# An antibody Fv against 7,8-dihydroneopterin aldolase

The starting design is an antibody Fv that sits across a largely helical face of 7,8-dihydroneopterin aldolase. Its heavy-chain loops lie along the helices, while the light chain also reaches neighbouring loops and strands. All structures and outcomes here come from prediction rather than measurement, and real binding may differ.

Target sequence: MDRITLTGVTAVGHHGVFDFERREGQPFVVDAVLYLDFAKAAESDDVRDTAHYGEVAQRITEWISGEPLNLIEALAVRIADSLLSEFRLEAVDVTVHKPQAPIEVPFGDVAVSVHRTRSDRRRDNADRDSSDRDNGERPAQGEAA

Starting design: VH: QVQLQESGPGLVKPSETLSLTCTVSGGSISDREWHWVRQAPGKGLEWLGVIGSPGFTKYNTPFTSRLTISVDTSKNQFSLKLSSVTAADTAVYYCARSTLDGFPHWGQGTLVTVSS VL: EIVLTQSPDFQSVTPKEKVTITCRASQSVKNYLHWYQQKPDQSPKLLIPHASTLESGIPSRFSGSGSGTDFTLTINSLEAEDAATYYCQQDLWLPFTFGQGTKLEIK

Here is the predicted structure of the unmutated complex.
């Protein structure tokens, strides 16, 4: 599947469980791979027919510098789901790097990678909408995609 | 389980601002994309715009200069403001939740009449 | 912008008959085409998300087919309660668009 790759989107964020992380912040680096069919955009030469990678980079920066989260896993999933829905992607890969993580041993980097698809979001919605009080109806939704 | 309810004035004067609020219950407003759709009397459905979390917005082309969609996470609400209204803006206004697979959740709709 | 054209605009139908409504997109929307039912003074109700997936709680007499630009909503044995206006809608491309609607009435 066609893809757009963004590498090294960097900003200061305050994610982590320690007070000094929340107070001082640290650099986070995000890589994203956007899966979409851009055959129409290649023919039309129109940015409206593709994912605008400048806007994608800006959204990633907003997530990095936004409300602090405890885990980079949570950040990665939220970035992935945001990009998936806001840019109408088929799928997205997001990797969040935390190179200055407060790890007591020598290391080079720590990163979390997620892969999210429109099918994953559709399944999550069905599960949430049908999952409690009335014995859930998620299997009866009849997914076709 | 997720329920949406529109609220706001049913009558707005021409050239003024139409302002509506959608209250979300049974789910967090931070979790999904939230939309406004309207329907003029006897006419079809018209998509107005979307707000995602945190604060992502897109508007249908005819409304880009007049429409503002915003969210208030503390009240679990999102809102619509449409400025400089005319009689052509008379419609039933719906809020809706997207699941990336259509709109399974709609508010009941509220009629807004633009009249002198 | 993607234009969705439904056919017919209006149809008067007899109970128990098979009804077919079509939706044609001006450009491919792949499978991101959804069908709604709207009864008078009610909100639209999702029937068939994703071209052919039957939404939970919708009677099995409803079905959808098609992909790309040509889509069909079928009611295999019409019930009196199916008198309503039906809309197709795409959410692959912004802005999201709806078809103009198809009104079904019972003879």
């Amino acid at each position: 599947m066609d893809r757009i790759t963004l590498t090294g989107v960097t900003a200061v964020g305050h994610h982590g469980v320690f007070d000094f992380e929340r107070r001082e912040g640290q650099p986070f680096v995000v890589d994203a791979v956007l899966y979409l069919d851009f055959a129409k955009a290649a023919e039309s030469d129109d940015v409206r027919d593709t994912a605008h990678y400048g806007e994608v980079a800006q959204r990633i920066t907003e997530w990095i510098s936004g409300e602090p989260l405890n885990l980079i896993e949570a950040l990665a999933v939220r970035i992935a789901d945001s990009l998936l829905s806001e840019f109408r992607l088929e799928a997205v890969d997001v990797t969040v790097h935390k190179p200055q993580a407060p790890i007591e041993v020598p290391f080079g980097d720590v990163a979390v990678s997620v892969h999210r698809t429109r099918s994953d979001r559709r399944r999550d919605n069905a599960d949430r909408d049908s999952s409690d009080r009335d014995n859930g109806e998620r299997p009866a939704q009849g997914e076709a995609a | 389980q997720v329920q949406l309810q529109e609220s706001g004035p049913g009558l707005v004067k021409p050239s003024e601002t139409l302002s509506l609020t959608c209250t979300v219950s049974g789910g967090s407003i931070s979790d999904r994309e939230w939309h406004w759709v309207r329907q003029a009397p006897g006419k079809g459905l018209e998509w107005l715009g979307v707000i995602g979390s945190p604060g992502f917005t897109k508007y249908n082309t005819p409304f880009t200069s007049r429409l503002t969609i915003s969210v208030d996470t503390s009240k679990n609400q999102f809102s619509l403001k449409l400025s400089s209204v005319t009689a052509a803006d008379t419609a039933v206004y719906y809020c809706a939740r997207s699941t990336l697979d259509g709109f399974p959740h709609w508010g009941q709709g509220t009629l807004v009449t633009v009249s002198s | 912008e993607i234009v969705l054209t439904q056919s017919p605009d209006f149809q008067s139908v007899t109970p128990k008959e098979k009804v077919t409504i079509t939706c044609r997109a001006s450009q491919s929307v792949k499978n991101y085409l959804h069908w709604y039912q709207q009864k008078p003074d009610q909100s639209p109700k999702l029937l068939i998300p994703h071209a052919s997936t039957l939404e939970s709680g919708i009677p099995s007499r409803f079905s959808g087919s098609g992909s790309g630009t040509d889509f069909t909503l079928t009611i295999n044995s019409l019930e009196a309660e199916d008198a309503a206006t039906y809309y197709c809608q795409q959410d692959l491309w912004l802005p999201f668009t709806f078809g103009q609607g198809t009104k079904l009435e019972i003879k």

Binder residues carry H: or L: for the heavy or light chain, and unprefixed residues belong to the target. Numbering runs sequentially along each chain, not by an antibody scheme.

CDR-H3 follows the helix running from Arg118 to Asp129, with CDR-H1 alongside. CDR-H2 covers Trp63 and Glu86, and the light chain meets Lys40, Asp49, Arg88, Glu90 and Arg118.

## Around Arg118 and Arg122

The first mutant is L:p.Tyr32Glu in CDR-L1, where the tyrosine hydrogen-bonds to Glu90 and rests against it and Arg118. The swap appears to have little effect on predicted binding, so the start remains the working design. The glutamate forms salt bridges with Arg118 and Arg122, but the Glu90 contact goes, as does the bridge from L:Asp91 to Arg118. Gains and losses probably cancel.

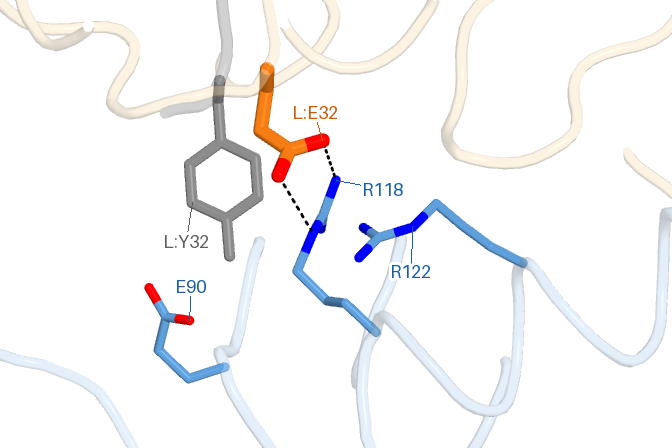
L:p.Tyr32Glu beside Glu90, Arg118 and Arg122, with the old side chain gray, the new one orange and target residues blue. Each close-up shows one of several predicted models, with close polar atoms joined by dashes; some don't hold up in repeat predictions, and the text doesn't count them.

In CDR-H3, H:p.Asp101Glu lengthens an acid that lies against Arg122 and pairs with its charge. The model says this strengthens the interface, and the mutant becomes the working design. Glutamate keeps the salt bridge while reaching Arg118 and hydrogen-bonding to Ser119. The extra methylene seems to let it engage more of this basic helix.

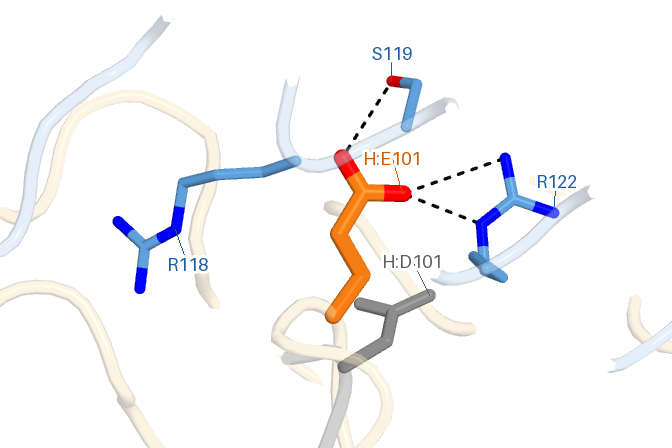
H:p.Asp101Glu with the target's Arg118, Ser119 and Arg122.

L:p.Tyr32Phe takes the hydroxyl off the ring that lies against Glu90 and Arg118. On this prediction, the swap would make binding weaker, and it is dropped. Phenylalanine keeps Arg118 but loses Glu90, and H:Leu100 slips off Arg118. The hydroxyl may help seat the ring between these charged residues, although it has no hydrogen bond to Glu90 in this working design.

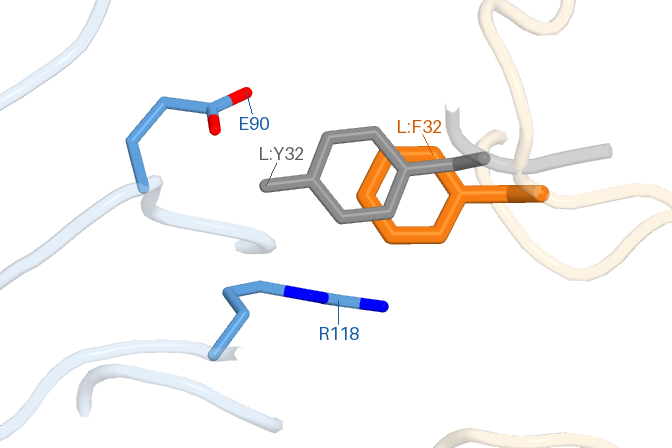
L:p.Tyr32Phe beside the target's Glu90 and Arg118.

H:p.Leu100Tyr replaces a CDR-H3 leucine nestled among Leu84, Ser85, Arg118 and Arg121, with a backbone hydrogen bond to Arg118. Predicted binding is far down against the working design, so leucine stays. The mutant cannot be placed reliably on the target, leaving no contacts to interpret. The ring may simply be too large for the space between the helices.

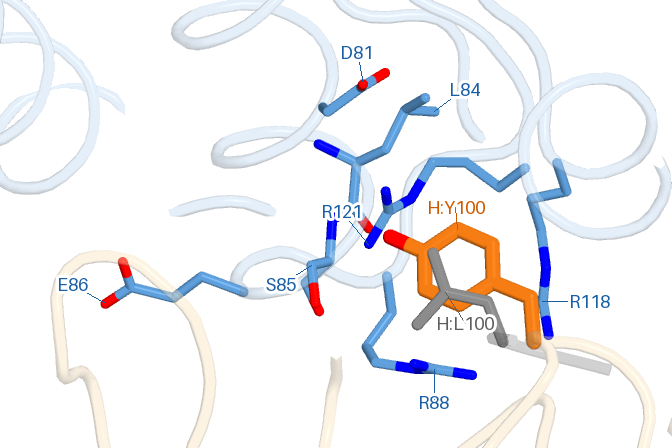
H:p.Leu100Tyr among the target's Leu84, Ser85, Arg88, Arg118 and Arg121.

## CDR-H2 and the light-chain flank

H:p.Ser53Pro changes a CDR-H2 serine that leans on Trp63. It appears to improve predicted binding and is carried forward. Proline keeps that contact and adds a backbone hydrogen bond to Ser82, while H:Glu33 gains a salt bridge to Arg121. Proline restricts the backbone, so it may hold the loop in a shape that suits this surface.

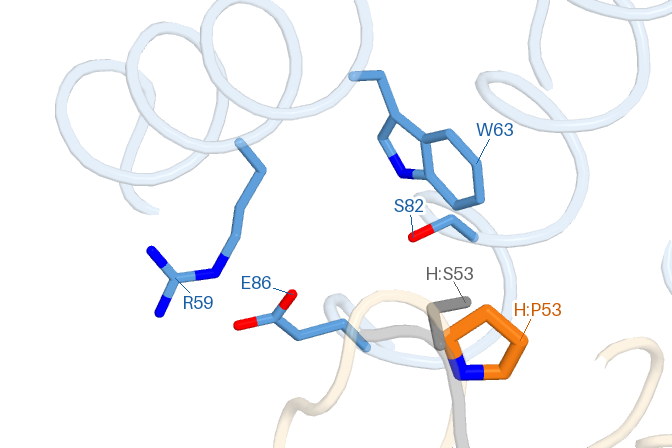
H:p.Ser53Pro with the target's Arg59, Trp63, Ser82 and Glu86.

L:p.Tyr32Gln puts a neutral amide in place of the tyrosine, which now hydrogen-bonds to Glu90 again and still touches Arg118. The model says this weakens the interface, and tyrosine stays. Glutamine touches only Arg118, and H:Glu101 loses its bond to Ser119. Like phenylalanine, it gives up Glu90 without the salt bridges that probably compensated in the glutamate mutant.

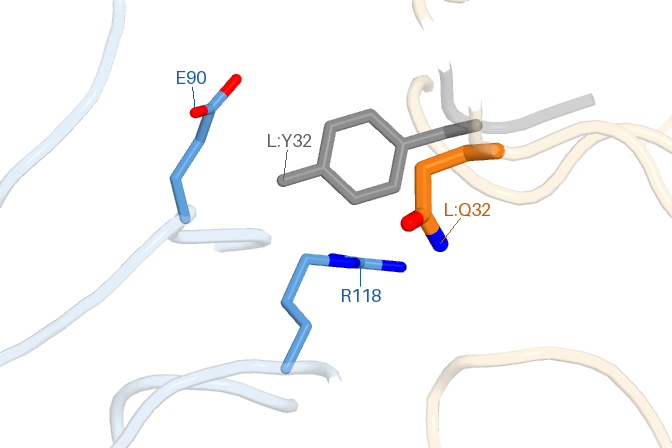
L:p.Tyr32Gln beside the target's Glu90 and Arg118.

H:p.His105Leu/L:p.Tyr32Glu changes that same tyrosine between Glu90 and Arg118, together with a CDR-H3 histidine that currently has no stable target contact. On this prediction, the pair would make binding much weaker, and neither is kept. L:Glu32 again bridges to Arg118 and Arg122, and the leucine finds no lasting partner. The Fv shifts, and H:Thr99 loses its hold on Arg122. The glutamate alone was neutral, but in an earlier background, so the loss cannot be pinned on either swap.

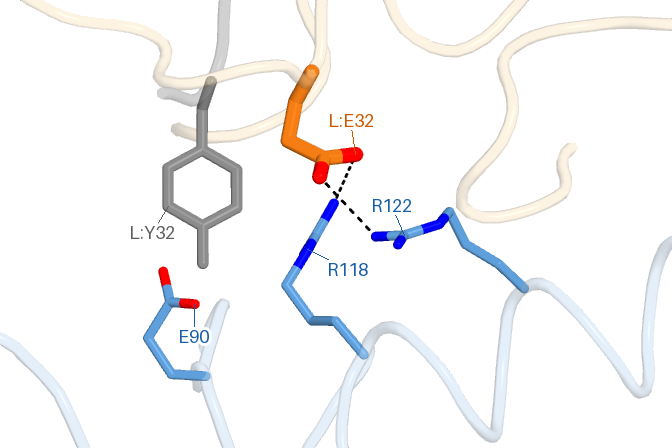
The L:p.Tyr32Glu swap of this pair, with the target's Glu90, Arg118 and Arg122.

H:p.Phe56Tyr/L:p.Leu92Tyr alters a CDR-H2 ring lying over Ser85 and Glu86, and a CDR-L3 leucine that only grazes Arg88 and Arg118. With both on the binder, predicted binding is sharply up, and this becomes the working design. H:Tyr56 keeps the packing and adds a hydrogen bond to Ser85. L:Tyr92 makes a backbone hydrogen bond to Arg118, and its neighbour L:Trp93 picks up Leu36 and the backbone of Arg48. Either swap could account for the gain, since neither is tested alone.

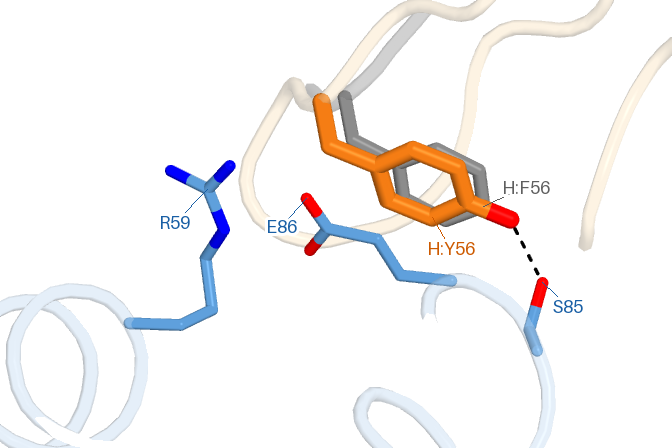
H:p.Phe56Tyr with the target's Arg59, Ser85 and Glu86.

## CDR-H3 and the surrounding aromatics

H:p.Thr99Tyr/L:p.Tyr32Ala/L:p.Phe96Gln spans three loops. The threonine touches Arg122 and Asn125 and bonds backbone to backbone with Arg122, the tyrosine covers Glu90 and Arg118, and the phenylalanine rests on Arg88. The combination appears to impair predicted binding severely and is set aside. H:Tyr99 lies against Ser85 instead, while the new light-chain residues only brush their arginines. Lost packing at several sites is the likely cause, though the shares cannot be separated.

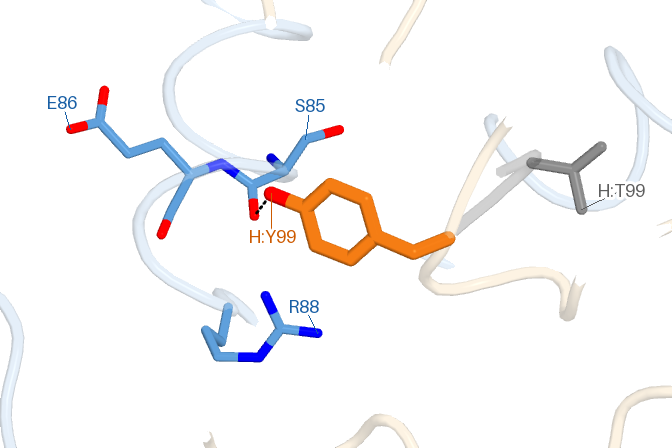
H:p.Thr99Tyr near the target's Ser85, Glu86 and Arg88, with the old binder laid onto the new pose.

H:p.Tyr56Arg replaces the ring that covers Ser85 and Glu86 and hydrogen-bonds to the serine. The model says this greatly weakens the interface, so tyrosine stays. Arginine still touches Glu86 and finds a salt bridge with Glu62, but it abandons Ser85 and sits against the like charge of Arg59. The new ion pair apparently cannot pay for those changes.

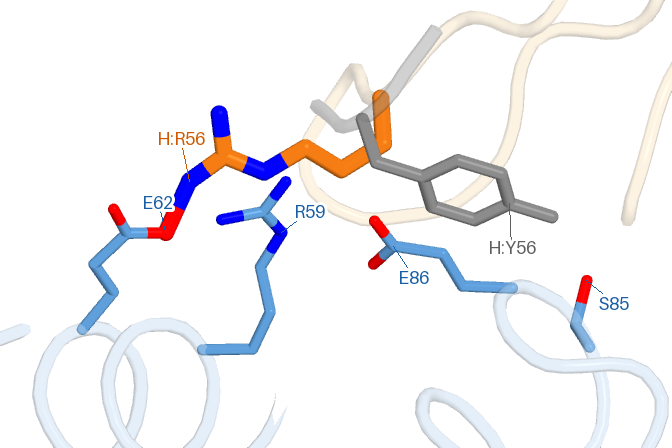
H:p.Tyr56Arg among the target's Arg59, Glu62, Ser85 and Glu86.

H:p.Glu101Tyr exchanges the acid that lies along Arg118, bonds to Ser119 and pairs with Arg122. On this prediction, the swap would make binding far weaker, and it is not kept. No dependable pose emerges, so the explanation is tentative: a bulky neutral ring probably suits these arginines less well than a flexible carboxylate.

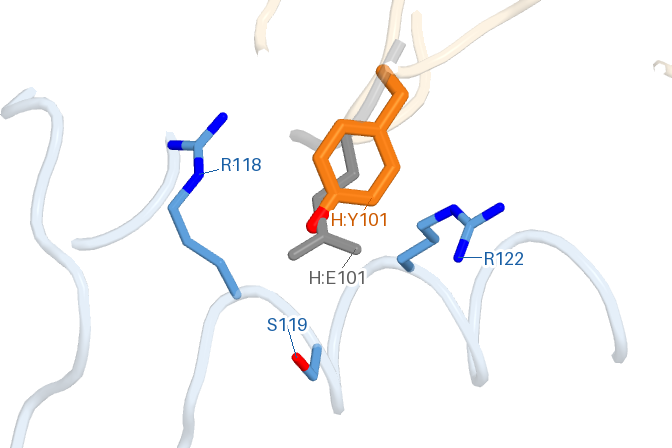
H:p.Glu101Tyr with the target's Arg118, Ser119 and Arg122.

H:p.Leu100Ile moves the branch point of the side chain tucked among Leu84, Ser85, Arg118 and Arg121. Predicted binding is about flat against the working design, which keeps its leucine. The pose shifts, and isoleucine trades Ser85 for Arg122, with backbone hydrogen bonds to Arg88 and Arg118. Taken with the tyrosine mutant, this suggests that size matters more here than exact shape.

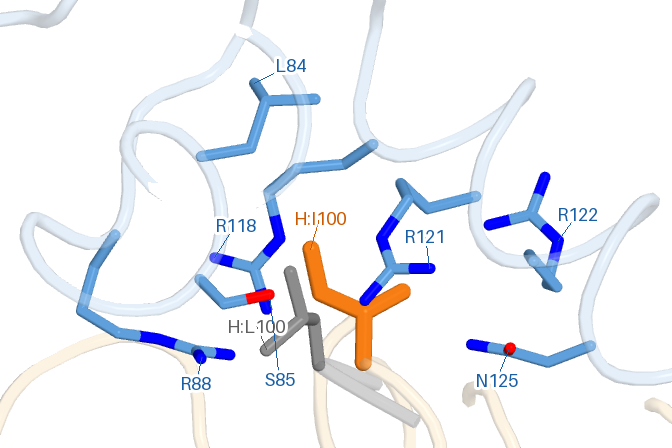
H:p.Leu100Ile among the target's Leu84, Ser85, Arg88, Arg118, Arg121 and Arg122.

H:p.Glu101Asp/L:p.Trp93Thr shortens the acid spanning Arg118, Ser119 and Arg122, and replaces a CDR-L3 tryptophan that covers Leu36, Asp49, Thr50 and Arg88 and bonds to the Arg48 backbone. The pair appears to impair predicted binding and is dropped. Aspartate holds only Arg122, and threonine scarcely reaches Arg88. The earlier comparison of the two acids suggests that aspartate contributes to the loss, while the tryptophan's share remains uncertain.

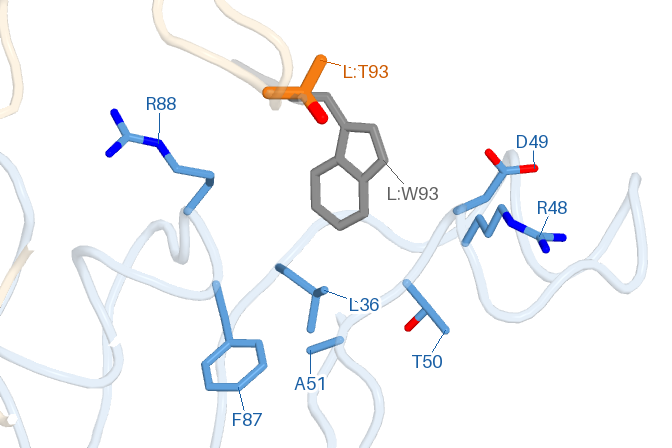
L:p.Trp93Thr with the target's Leu36, Arg48, Asp49, Thr50 and Arg88.

## Along the helix from Arg118 to Asp129

H:p.Arg97His/H:p.Glu101Tyr/L:p.Asp91Trp changes three charged residues. The arginine hydrogen-bonds to Asn125 near Arg128, the glutamate holds Arg118, Ser119 and Arg122, and the aspartate pairs with Arg118 and has backbone bonds to it and Arg88. The model says the set weakens the interface drastically, and the working design stands. There is no trustworthy pose to inspect. H:p.Glu101Tyr did much the same alone, so this says little about the other swaps.

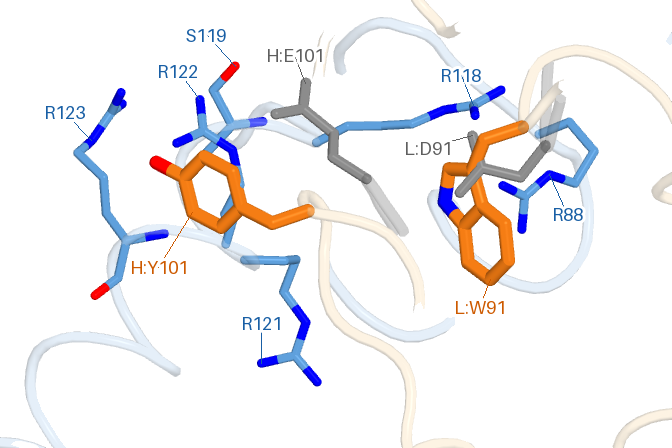
H:p.Glu101Tyr/L:p.Asp91Trp near the target's Arg88, Arg118, Ser119 and Arg122, with the mutant laid onto the earlier design's pose.

H:p.Arg97Gln removes the charge from the CDR-H3 residue that bonds to Asn125 close to Arg128. On this prediction, binding would be little different, and arginine stays. Glutamine makes only glancing contact with Asn125. Relief from charge repulsion may offset the lost hydrogen bond.

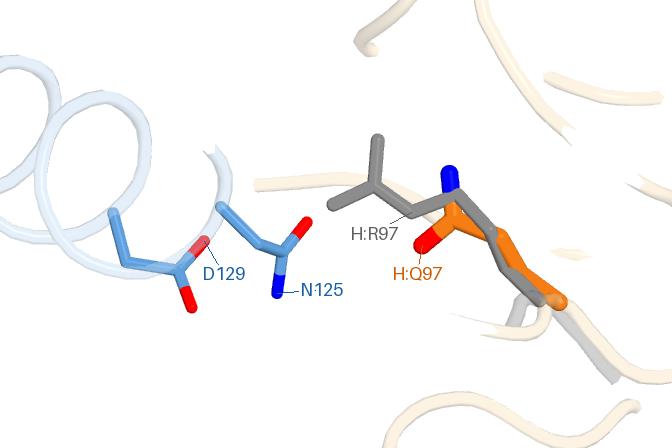
H:p.Arg97Gln beside the target's Asn125 and Asp129.

H:p.Arg32Glu/H:p.Pro54Gly/H:p.Thr99Ser touches every heavy-chain CDR. The arginine lies against Arg121 and near Arg128, the proline rests on Arg59 and Trp63, and the threonine meets Arg122 and Asn125. Predicted binding is up against the working design, and all three swaps are carried forward. H:Glu32 forms salt bridges with Arg121 and Arg128, glycine almost leaves Trp63, and serine keeps the packing and backbone bond at Arg122. Nearby, H:Glu33 switches from Arg121 to Arg88, and H:Pro53 moves from Trp63 onto Ser82 and Ser85. Turning repulsion into attraction is a plausible reason for the gain, but no mutant isolates it.

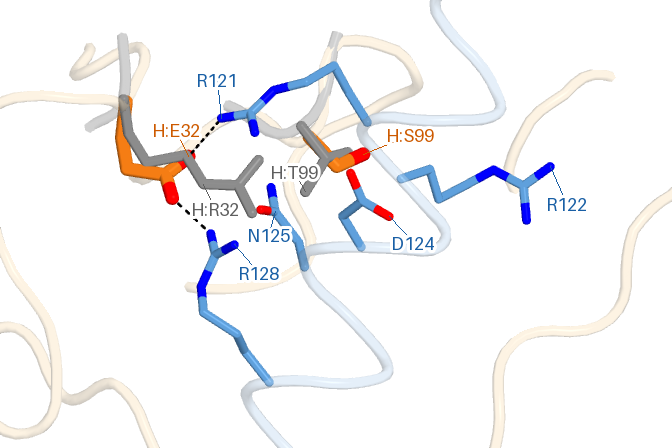
H:p.Arg32Glu/H:p.Thr99Ser with the target's Arg121, Arg122, Asn125 and Arg128.

## The whole interface

That last mutant is the best of the series, with a confidently modelled interface and predicted binding far better than the start. It carries H:p.Arg32Glu/H:p.Ser53Pro/H:p.Pro54Gly/H:p.Phe56Tyr/H:p.Thr99Ser/H:p.Asp101Glu/L:p.Leu92Tyr.

Final design: VH: QVQLQESGPGLVKPSETLSLTCTVSGGSISDEEWHWVRQAPGKGLEWLGVIGPGGYTKYNTPFTSRLTISVDTSKNQFSLKLSSVTAADTAVYYCARSSLEGFPHWGQGTLVTVSS VL: EIVLTQSPDFQSVTPKEKVTITCRASQSVKNYLHWYQQKPDQSPKLLIPHASTLESGIPSRFSGSGSGTDFTLTINSLEAEDAATYYCQQDYWLPFTFGQGTKLEIK

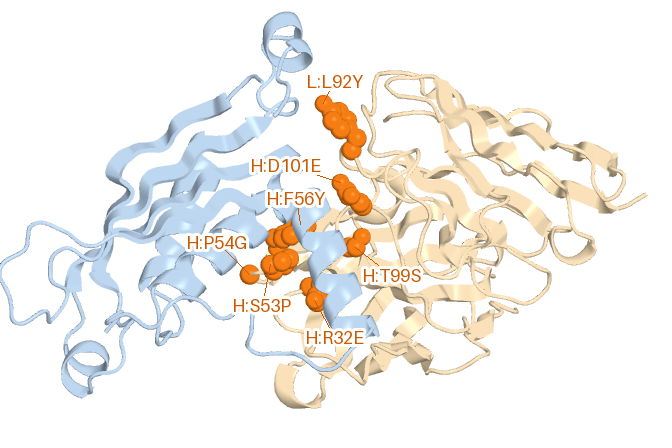
The final complex, with the target pale blue, the binder pale orange and side chains that differ from the start as orange spheres.

The predictions favor a binder that meets the arginine-rich helix with well-placed acids. H:Glu101 does better than aspartate across Arg118, Ser119 and Arg122, and the best design also sets L:Asp91 against Arg118 and H:Glu32 against Arg121 and Arg128. Between the helices, the H:Leu100 site wants a medium aliphatic side chain, either leucine or isoleucine. H:Arg97 tolerates glutamine.

Around that core, they favor H:Pro53, H:Tyr56 over Ser85 and Glu86, and L:Tyr32 between Glu90 and Arg118. L:Trp93 and L:Phe96 supply packing around Arg88, although their value, like that of H:Glu32, H:Gly54, H:Ser99 and L:Tyr92, is tested only in combinations. The swaps to avoid, on these predictions, are tyrosine in place of H:Leu100 or H:Glu101, arginine in place of H:Tyr56, and replacements for L:Tyr32 that surrender Glu90 and gain nothing in return.